A nanobody against small, acid-soluble spore protein I

A methionine, its greasy side chain next door to a lysine, marks a mostly helical site on our target, small, acid-soluble spore protein I from Bacillaceae. The binder is a nanobody. Every structure and binding change described here is computed, and none has been measured.

Target sequence: MNFNLRQAVLNNVTGSSQQQLEQTIVDAIQRNEEKMLPGLGVLFEVFWQHAEEQEKQHMLQTLETGLKQ

Starting nanobody: EVQLVESGGGLVQPGGSLRLSCAASGFTSILAQLGWFRQAPGQEREFVALIDRKDGSTDYSDSARGRFTISRDNAKNTVYLQMNSLKPEDTGVYFCAAGNVLLVDFRKDVSYWGQGTQVTVSS

Modelled complex:
Amino acid sequence: MNFNLRQAVLNNVTGSSQQQLEQTIVDAIQRNEEKMLPGLGVLFEVFWQHAEEQEKQHMLQTLETGLKQ
Amino acid sequence: EVQLVESGGGLVQPGGSLRLSCAASGFTSILAQLGWFRQAPGQEREFVALIDRKDGSTDYSDSARGRFTISRDNAKNTVYLQMNSLKPEDTGVYFCAAGNVLLVDFRKDVSYWGQGTQVTVSS
Repeated sequence: MNFNLRQAVLNNVTGSSQQQLEQTIVDAIQRNEEKMLPGLGVLFEVFWQHAEEQEKQHMLQTLETGLKQ
Repeated sequence: EVQLVESGGGLVQPGGSLRLSCAASGFTSILAQLGWFRQAPGQEREFVALIDRKDGSTDYSDSARGRFTISRDNAKNTVYLQMNSLKPEDTGVYFCAAGNVLLVDFRKDVSYWGQGTQVTVSS
């Protein structure tokens, strides 16, 4: 099993403040490059693994709304 | 936004030395690695050296190892490339490059590029 990408992203971001995380996410989205997507996925995985159920449900509602045309 | 500005390029004779500098500005806390690529005329950009901003570990291309040294000054958000024993084949435009913390393979994926500084090694 290959863990290089997930662990490498985690090593880079460990200890980030909320402000640093916001800057990272905003930069990744604004650059609009597909190579940034796996790293954003790692951050989403961390959120999902640590969030309480209400936080997950709010996020899902937001995603459902954003995916409607 | 992150900006990278190189300096220190120039003309030198074979066997000479140059020290390149790259100053990073903007949201530099989102950067994991900084380093250098170079491009000779008619060639693709090639990796030269990198340094990790967090742990200071370094890596070099085969052509750079033993002759070039990358270093950092985190207080100034600056990295340096000391180039010794320069050869004509080192001639090219040297680009500072940086990777976002979400990118993990600096040799393959770079988020930011500087404008480049010319290095010419000629008699």

Numbering runs sequentially along each chain and follows no antibody scheme. Initially, the binder's CDR3 loop lays a hydrophobic stretch, V101 to V104, across the target's helices, reaching that methionine, M36. CDR1 sits near target Q23, and CDR2 reaches target T14. Each round alters the best design so far, called the parent sequence.

Round 1 makes S29->Q in CDR1, where serine touches target Q20 and hydrogen-bonds to Q23. As I read the prediction, this is a gain for binding, and Q29 is kept. Glutamine stays against Q20 but loses the hydrogen bond. Meanwhile binder F27 picks up target Q19 and Q20, and binder V101 loses some contact with target N12. The benefit may come from how the loop settles more than from glutamine itself.

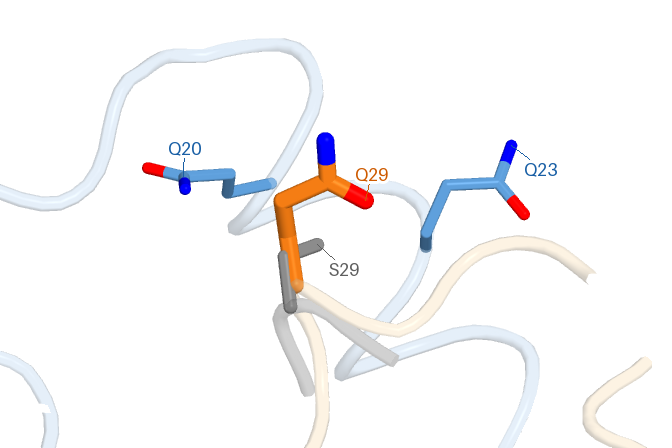
S29->Q beside target Q20 and Q23, with the old side chain in gray, the new one in orange and target residues in blue. Only one of the repeated predictions is pictured each time, with dashes for its possible hydrogen bonds; some don't hold up in repeat predictions, and the text doesn't count them.

Round 2 pairs S57->R in CDR2 with N100->H in CDR3. S57 has no lasting target contact, while N100 hydrogen-bonds to target D27 and leans on M36. Against the target, this form is predicted to perform better than the parent sequence, and both substitutions carry forward. R57 stays out of contact, whereas H100 keeps both partners and adds target T24. The ring plausibly fills more space while still satisfying the aspartate, but the two effects cannot be separated.

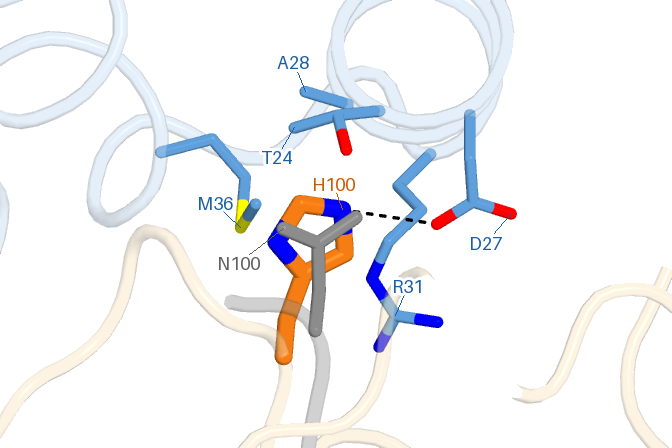
N100->H among target T24, D27, A28, R31 and M36.

Round 3 tries D55->S, at a CDR2 position with no steady target partner. This variant's computed binding is on par with that of the parent sequence, so D55 stays. Serine finds no partner either, which probably explains why removing the charge matters little.

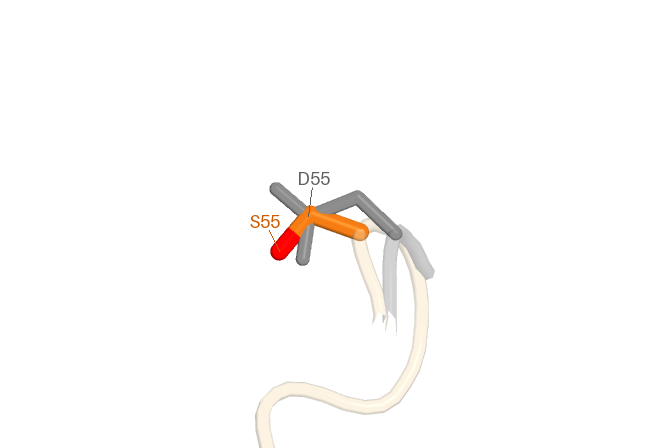
D55->S, with no target residue near enough to draw.

Round 4 makes D109->G in CDR3, where aspartate only grazes target K35. The prediction for this binder is that it binds worse, and D109 is retained. Glycine grazes K35 too, and binder V104 gains contact with target L5, so contacts do not explain the loss. Removing a negative charge near the lysine, or loosening the loop, could be responsible.

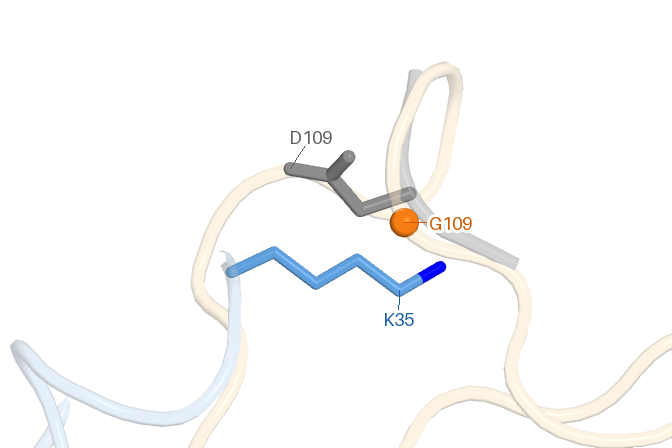
D109->G beside target K35.

Round 5 makes G99->L, replacing a CDR3 glycine that has no stable contact with the target. With this substitution, predicted binding improves, and L99 joins the parent sequence. Leucine makes no stable contact either. It may restrict the loop to a useful shape, though that is conjecture.

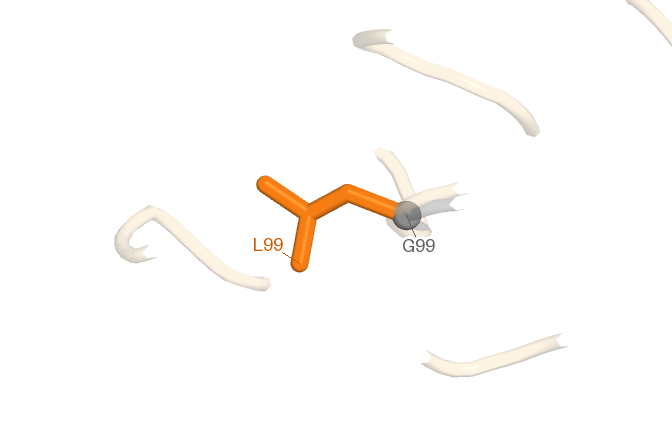
G99->L, with no target residue within drawing range.

Round 6 tries L103->A in CDR3. The leucine lies against target K35 and M36, and its backbone hydrogen-bonds to target N12. Where this substitution is made, modelled affinity slips, so L103 stays. Alanine merely brushes N12 and K35 and leaves M36 altogether. New hydrogen bonds from binder V110 and S111 to target K35 and E33, respectively, apparently cannot make up for the lost hydrophobic contact.

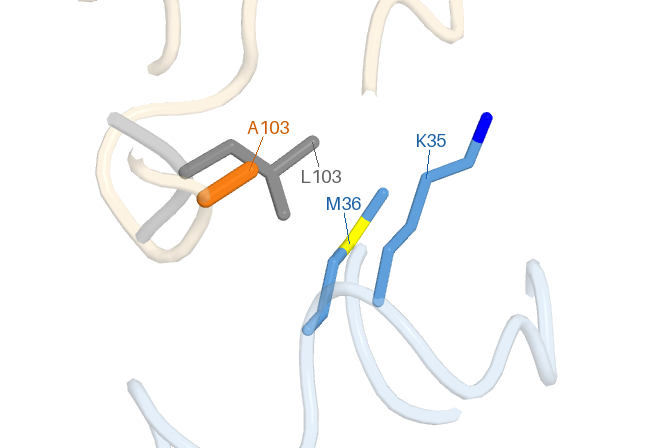
L103->A beside target K35 and M36.

Round 7 makes Y112->W in CDR3, where tyrosine hydrogen-bonds to target D27. I read the computed result as a gain for binding, and W112 is adopted. Tryptophan gives up that bond and rests against target R31, while binder K54 gains contact with target N12. A broad aromatic ring is a good partner for arginine's flat, charged end, which may account for the gain.

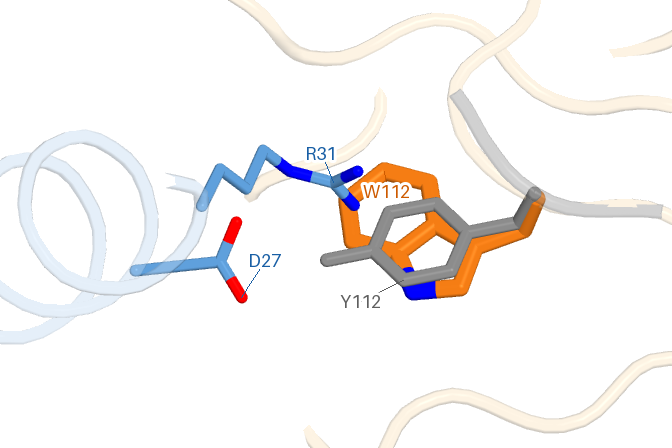
Y112->W near target D27 and R31.

Round 8 tries V101->K in CDR3. Valine touches target N12, V13 and T24, with a backbone hydrogen bond to N12. The lysine form is predicted to perform on a par with the parent sequence, which keeps V101. Lysine holds both interactions with N12 but loses V13 and T24. The backbone bond, available to either residue, may matter more than the side chain.

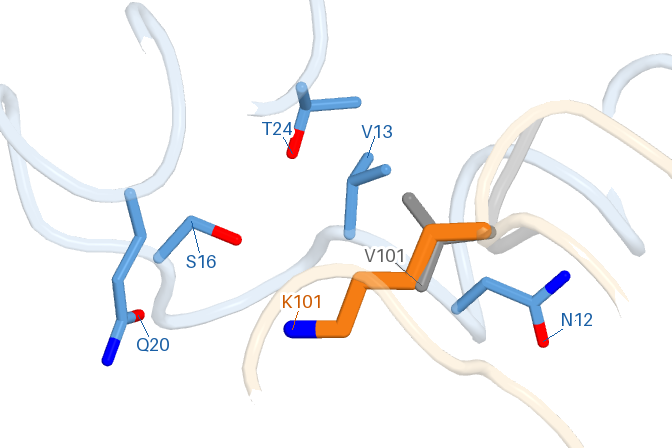
V101->K among target N12, V13, S16, Q20 and T24.

Round 9 makes Q29->D, replacing the glutamine that rests on target Q20. This variant's modelled binding matches that of the parent sequence, so Q29 remains. Aspartate touches Q20 as well, suggesting that this contact tolerates a shorter, charged side chain.

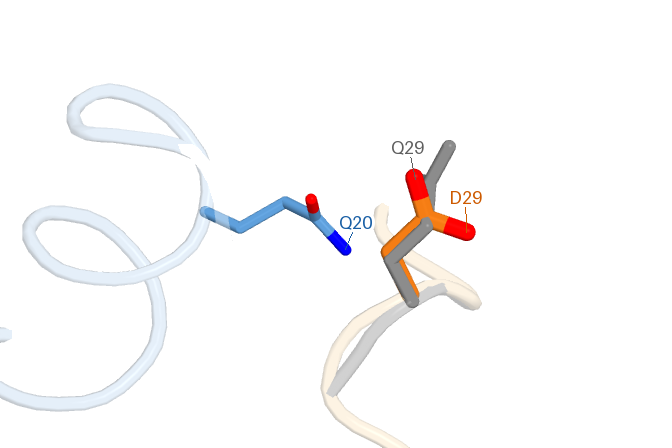
Q29->D beside target Q20.

Round 10 tries V104->T in CDR3, where valine meets target L5 and A8. The verdict from the prediction is that the nanobody binds no differently, and V104 stays. Threonine keeps A8 and loses L5. Its similar branched shape seems sufficient despite the polar hydroxyl.

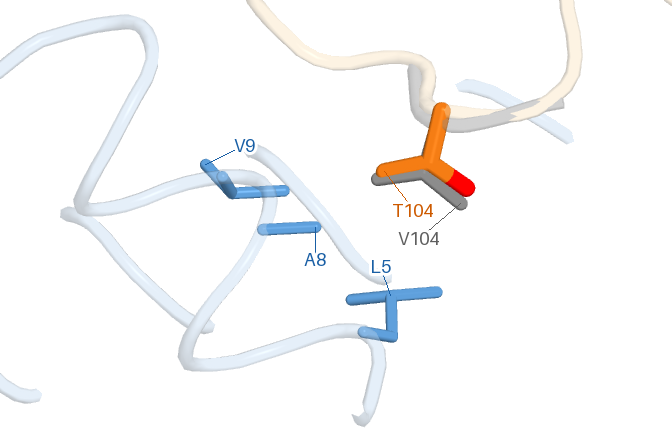
V104->T near target L5, A8 and V9.

Round 11 combines H100->S and L103->A. Histidine touches target T24 and M36 and hydrogen-bonds to D27, while leucine covers target K35 and M36 and bonds to N12 through its backbone. With this pair, predicted binding weakens sharply, and neither is kept. Serine retains only M36, and alanine just skims N12 and K35. The loss exceeds that of L103->A alone, hinting that histidine contributes too, although the parent sequence has changed since that round.

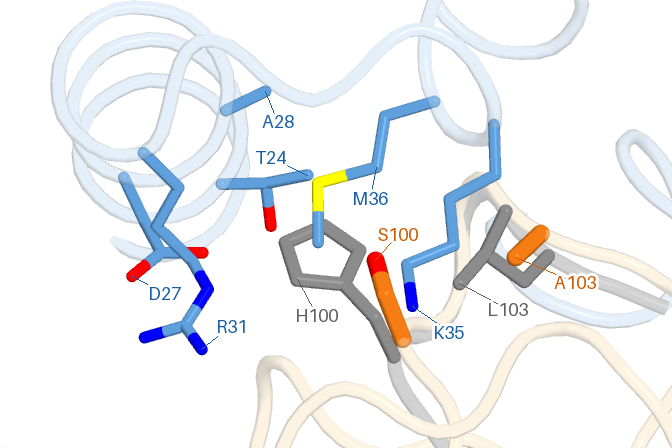
H100->S and L103->A among target T24, D27, A28, R31, K35 and M36.

Round 12 makes Q29->S, returning the starting residue to the position where glutamine touches target Q20. Here the binder's computed affinity is preserved, and the parent sequence stands. Serine also touches Q20. The advantage from round 1 is therefore not evident in this background, and the contacts do not say why.

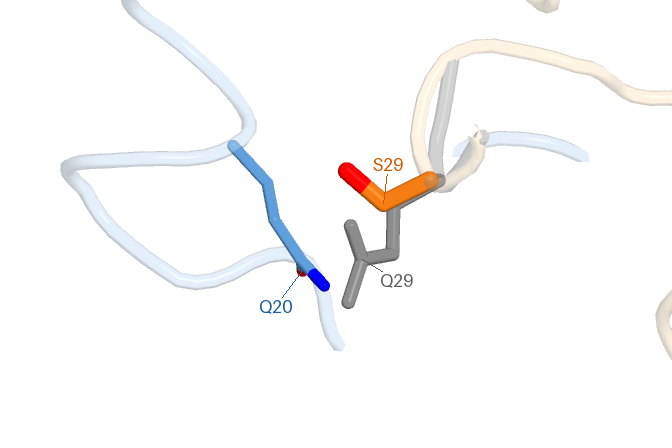
Q29->S beside target Q20.

Round 13 combines H100->S with W112->Y. Histidine engages target T24, D27 and M36, and tryptophan lies against target R31. The way I see it, the prediction shows a loss for binding, so both are dropped. Serine again keeps only M36, while tyrosine touches R31 and hydrogen-bonds to D27. This fits a preference for the larger residues at these positions, without showing how much each contributes.

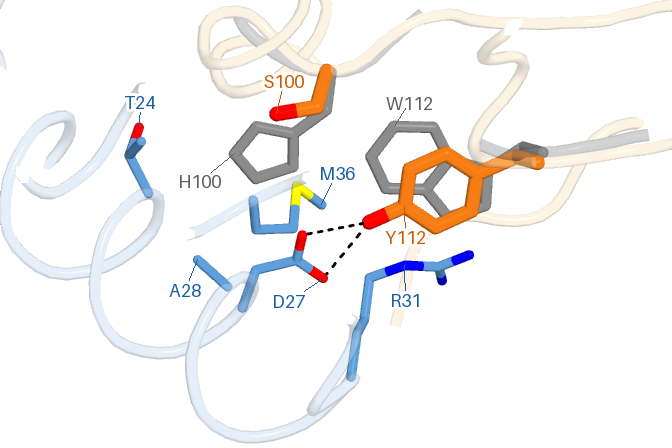
H100->S and W112->Y among target T24, D27, A28, R31 and M36.

Round 14 tries L103->D, replacing the leucine over target K35 and M36. Against the target, this form is expected to perform far worse than the parent sequence, and it is discarded. Aspartate keeps both contacts and the backbone bond to target N12, and even forms a salt bridge with K35, though binder W112 loses target R31. Stripping water from a carboxylate beside methionine probably costs more than the salt bridge returns.

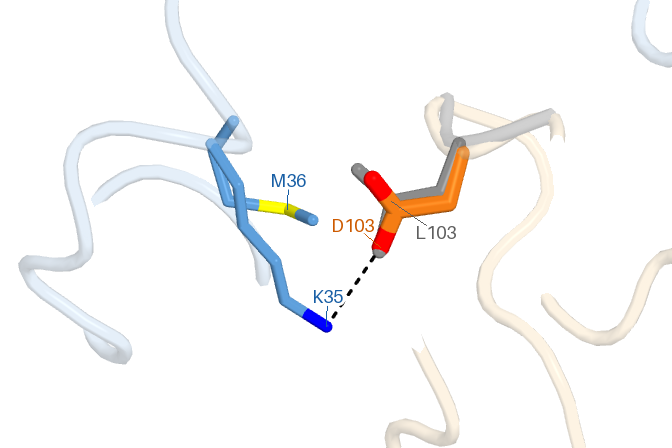
L103->D beside target K35 and M36.

Round 15 makes L103->Y, at the same leucine against target K35 and M36. This variant's predicted binding is much weaker than that of the parent sequence, so leucine stays. Tyrosine preserves those contacts and the backbone bond, and adds a hydrogen bond to target E33. The contacts alone do not explain the loss, but a bulky, rigid ring with a polar tip may fit poorly here.

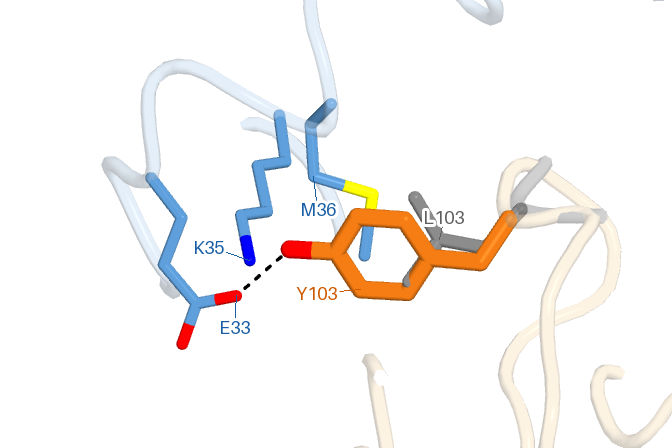
L103->Y near target E33, K35 and M36.

Round 16 tries V104->I, where valine sits against target L5 and A8. With isoleucine, modelled binding holds steady, and V104 is retained. The same two contacts persist, so the extra carbon appears to add nothing useful.

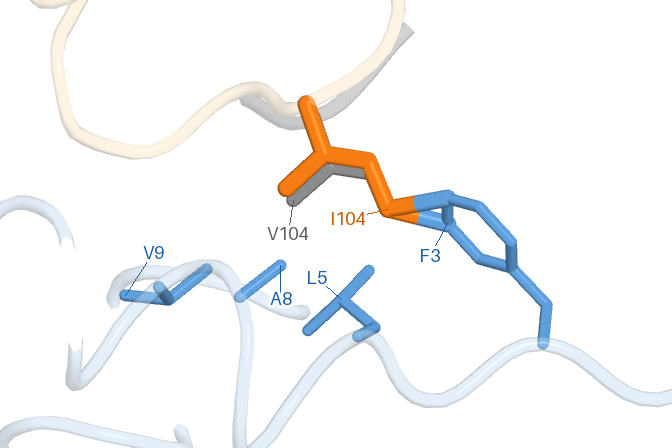
V104->I near target F3, L5, A8 and V9.

The best design overall carries S29->Q, S57->R, G99->L, N100->H and Y112->W. It is predicted to bind far better than the starting nanobody, and its interface is modelled with confidence.

Final nanobody: EVQLVESGGGLVQPGGSLRLSCAASGFTQILAQLGWFRQAPGQEREFVALIDRKDGRTDYSDSARGRFTISRDNAKNTVYLQMNSLKPEDTGVYFCAALHVLLVDFRKDVSWWGQGTQVTVSS

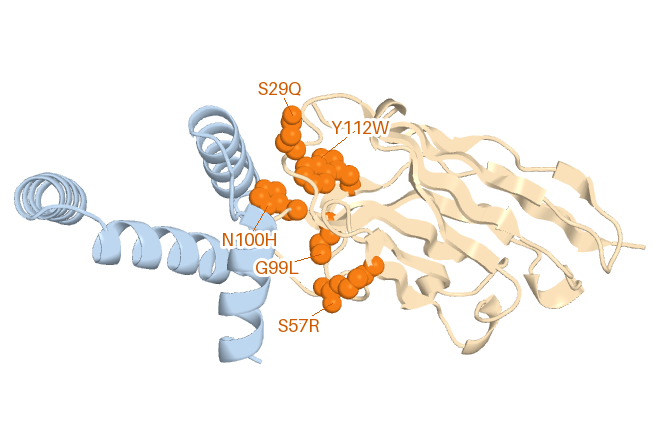
The whole final complex, with the target in pale blue, the binder in pale orange and side chains that differ from the start as orange spheres.

For this target, the predictions favor an interface carried by CDR3. The clearest preference is for a medium-sized hydrophobic residue, leucine, at binder position 103 against target K35 and M36. Avoid alanine, aspartate and tyrosine there, even when they bring new polar bonds. The predictions also favor tryptophan at 112 against target R31, leucine over glycine at 99, and aspartate over glycine at 109. Histidine at 100, spanning target T24, D27 and M36, looks preferable to serine or asparagine, though it is only ever changed alongside another residue.

Binder L102, nestled among target T24, G39, L40 and L43, is untested, as are the contacts from binder F27, I30 and K54. Binder positions 29, 55, 101 and 104 tolerate the alternatives tried, so the predictions leave the most freedom there.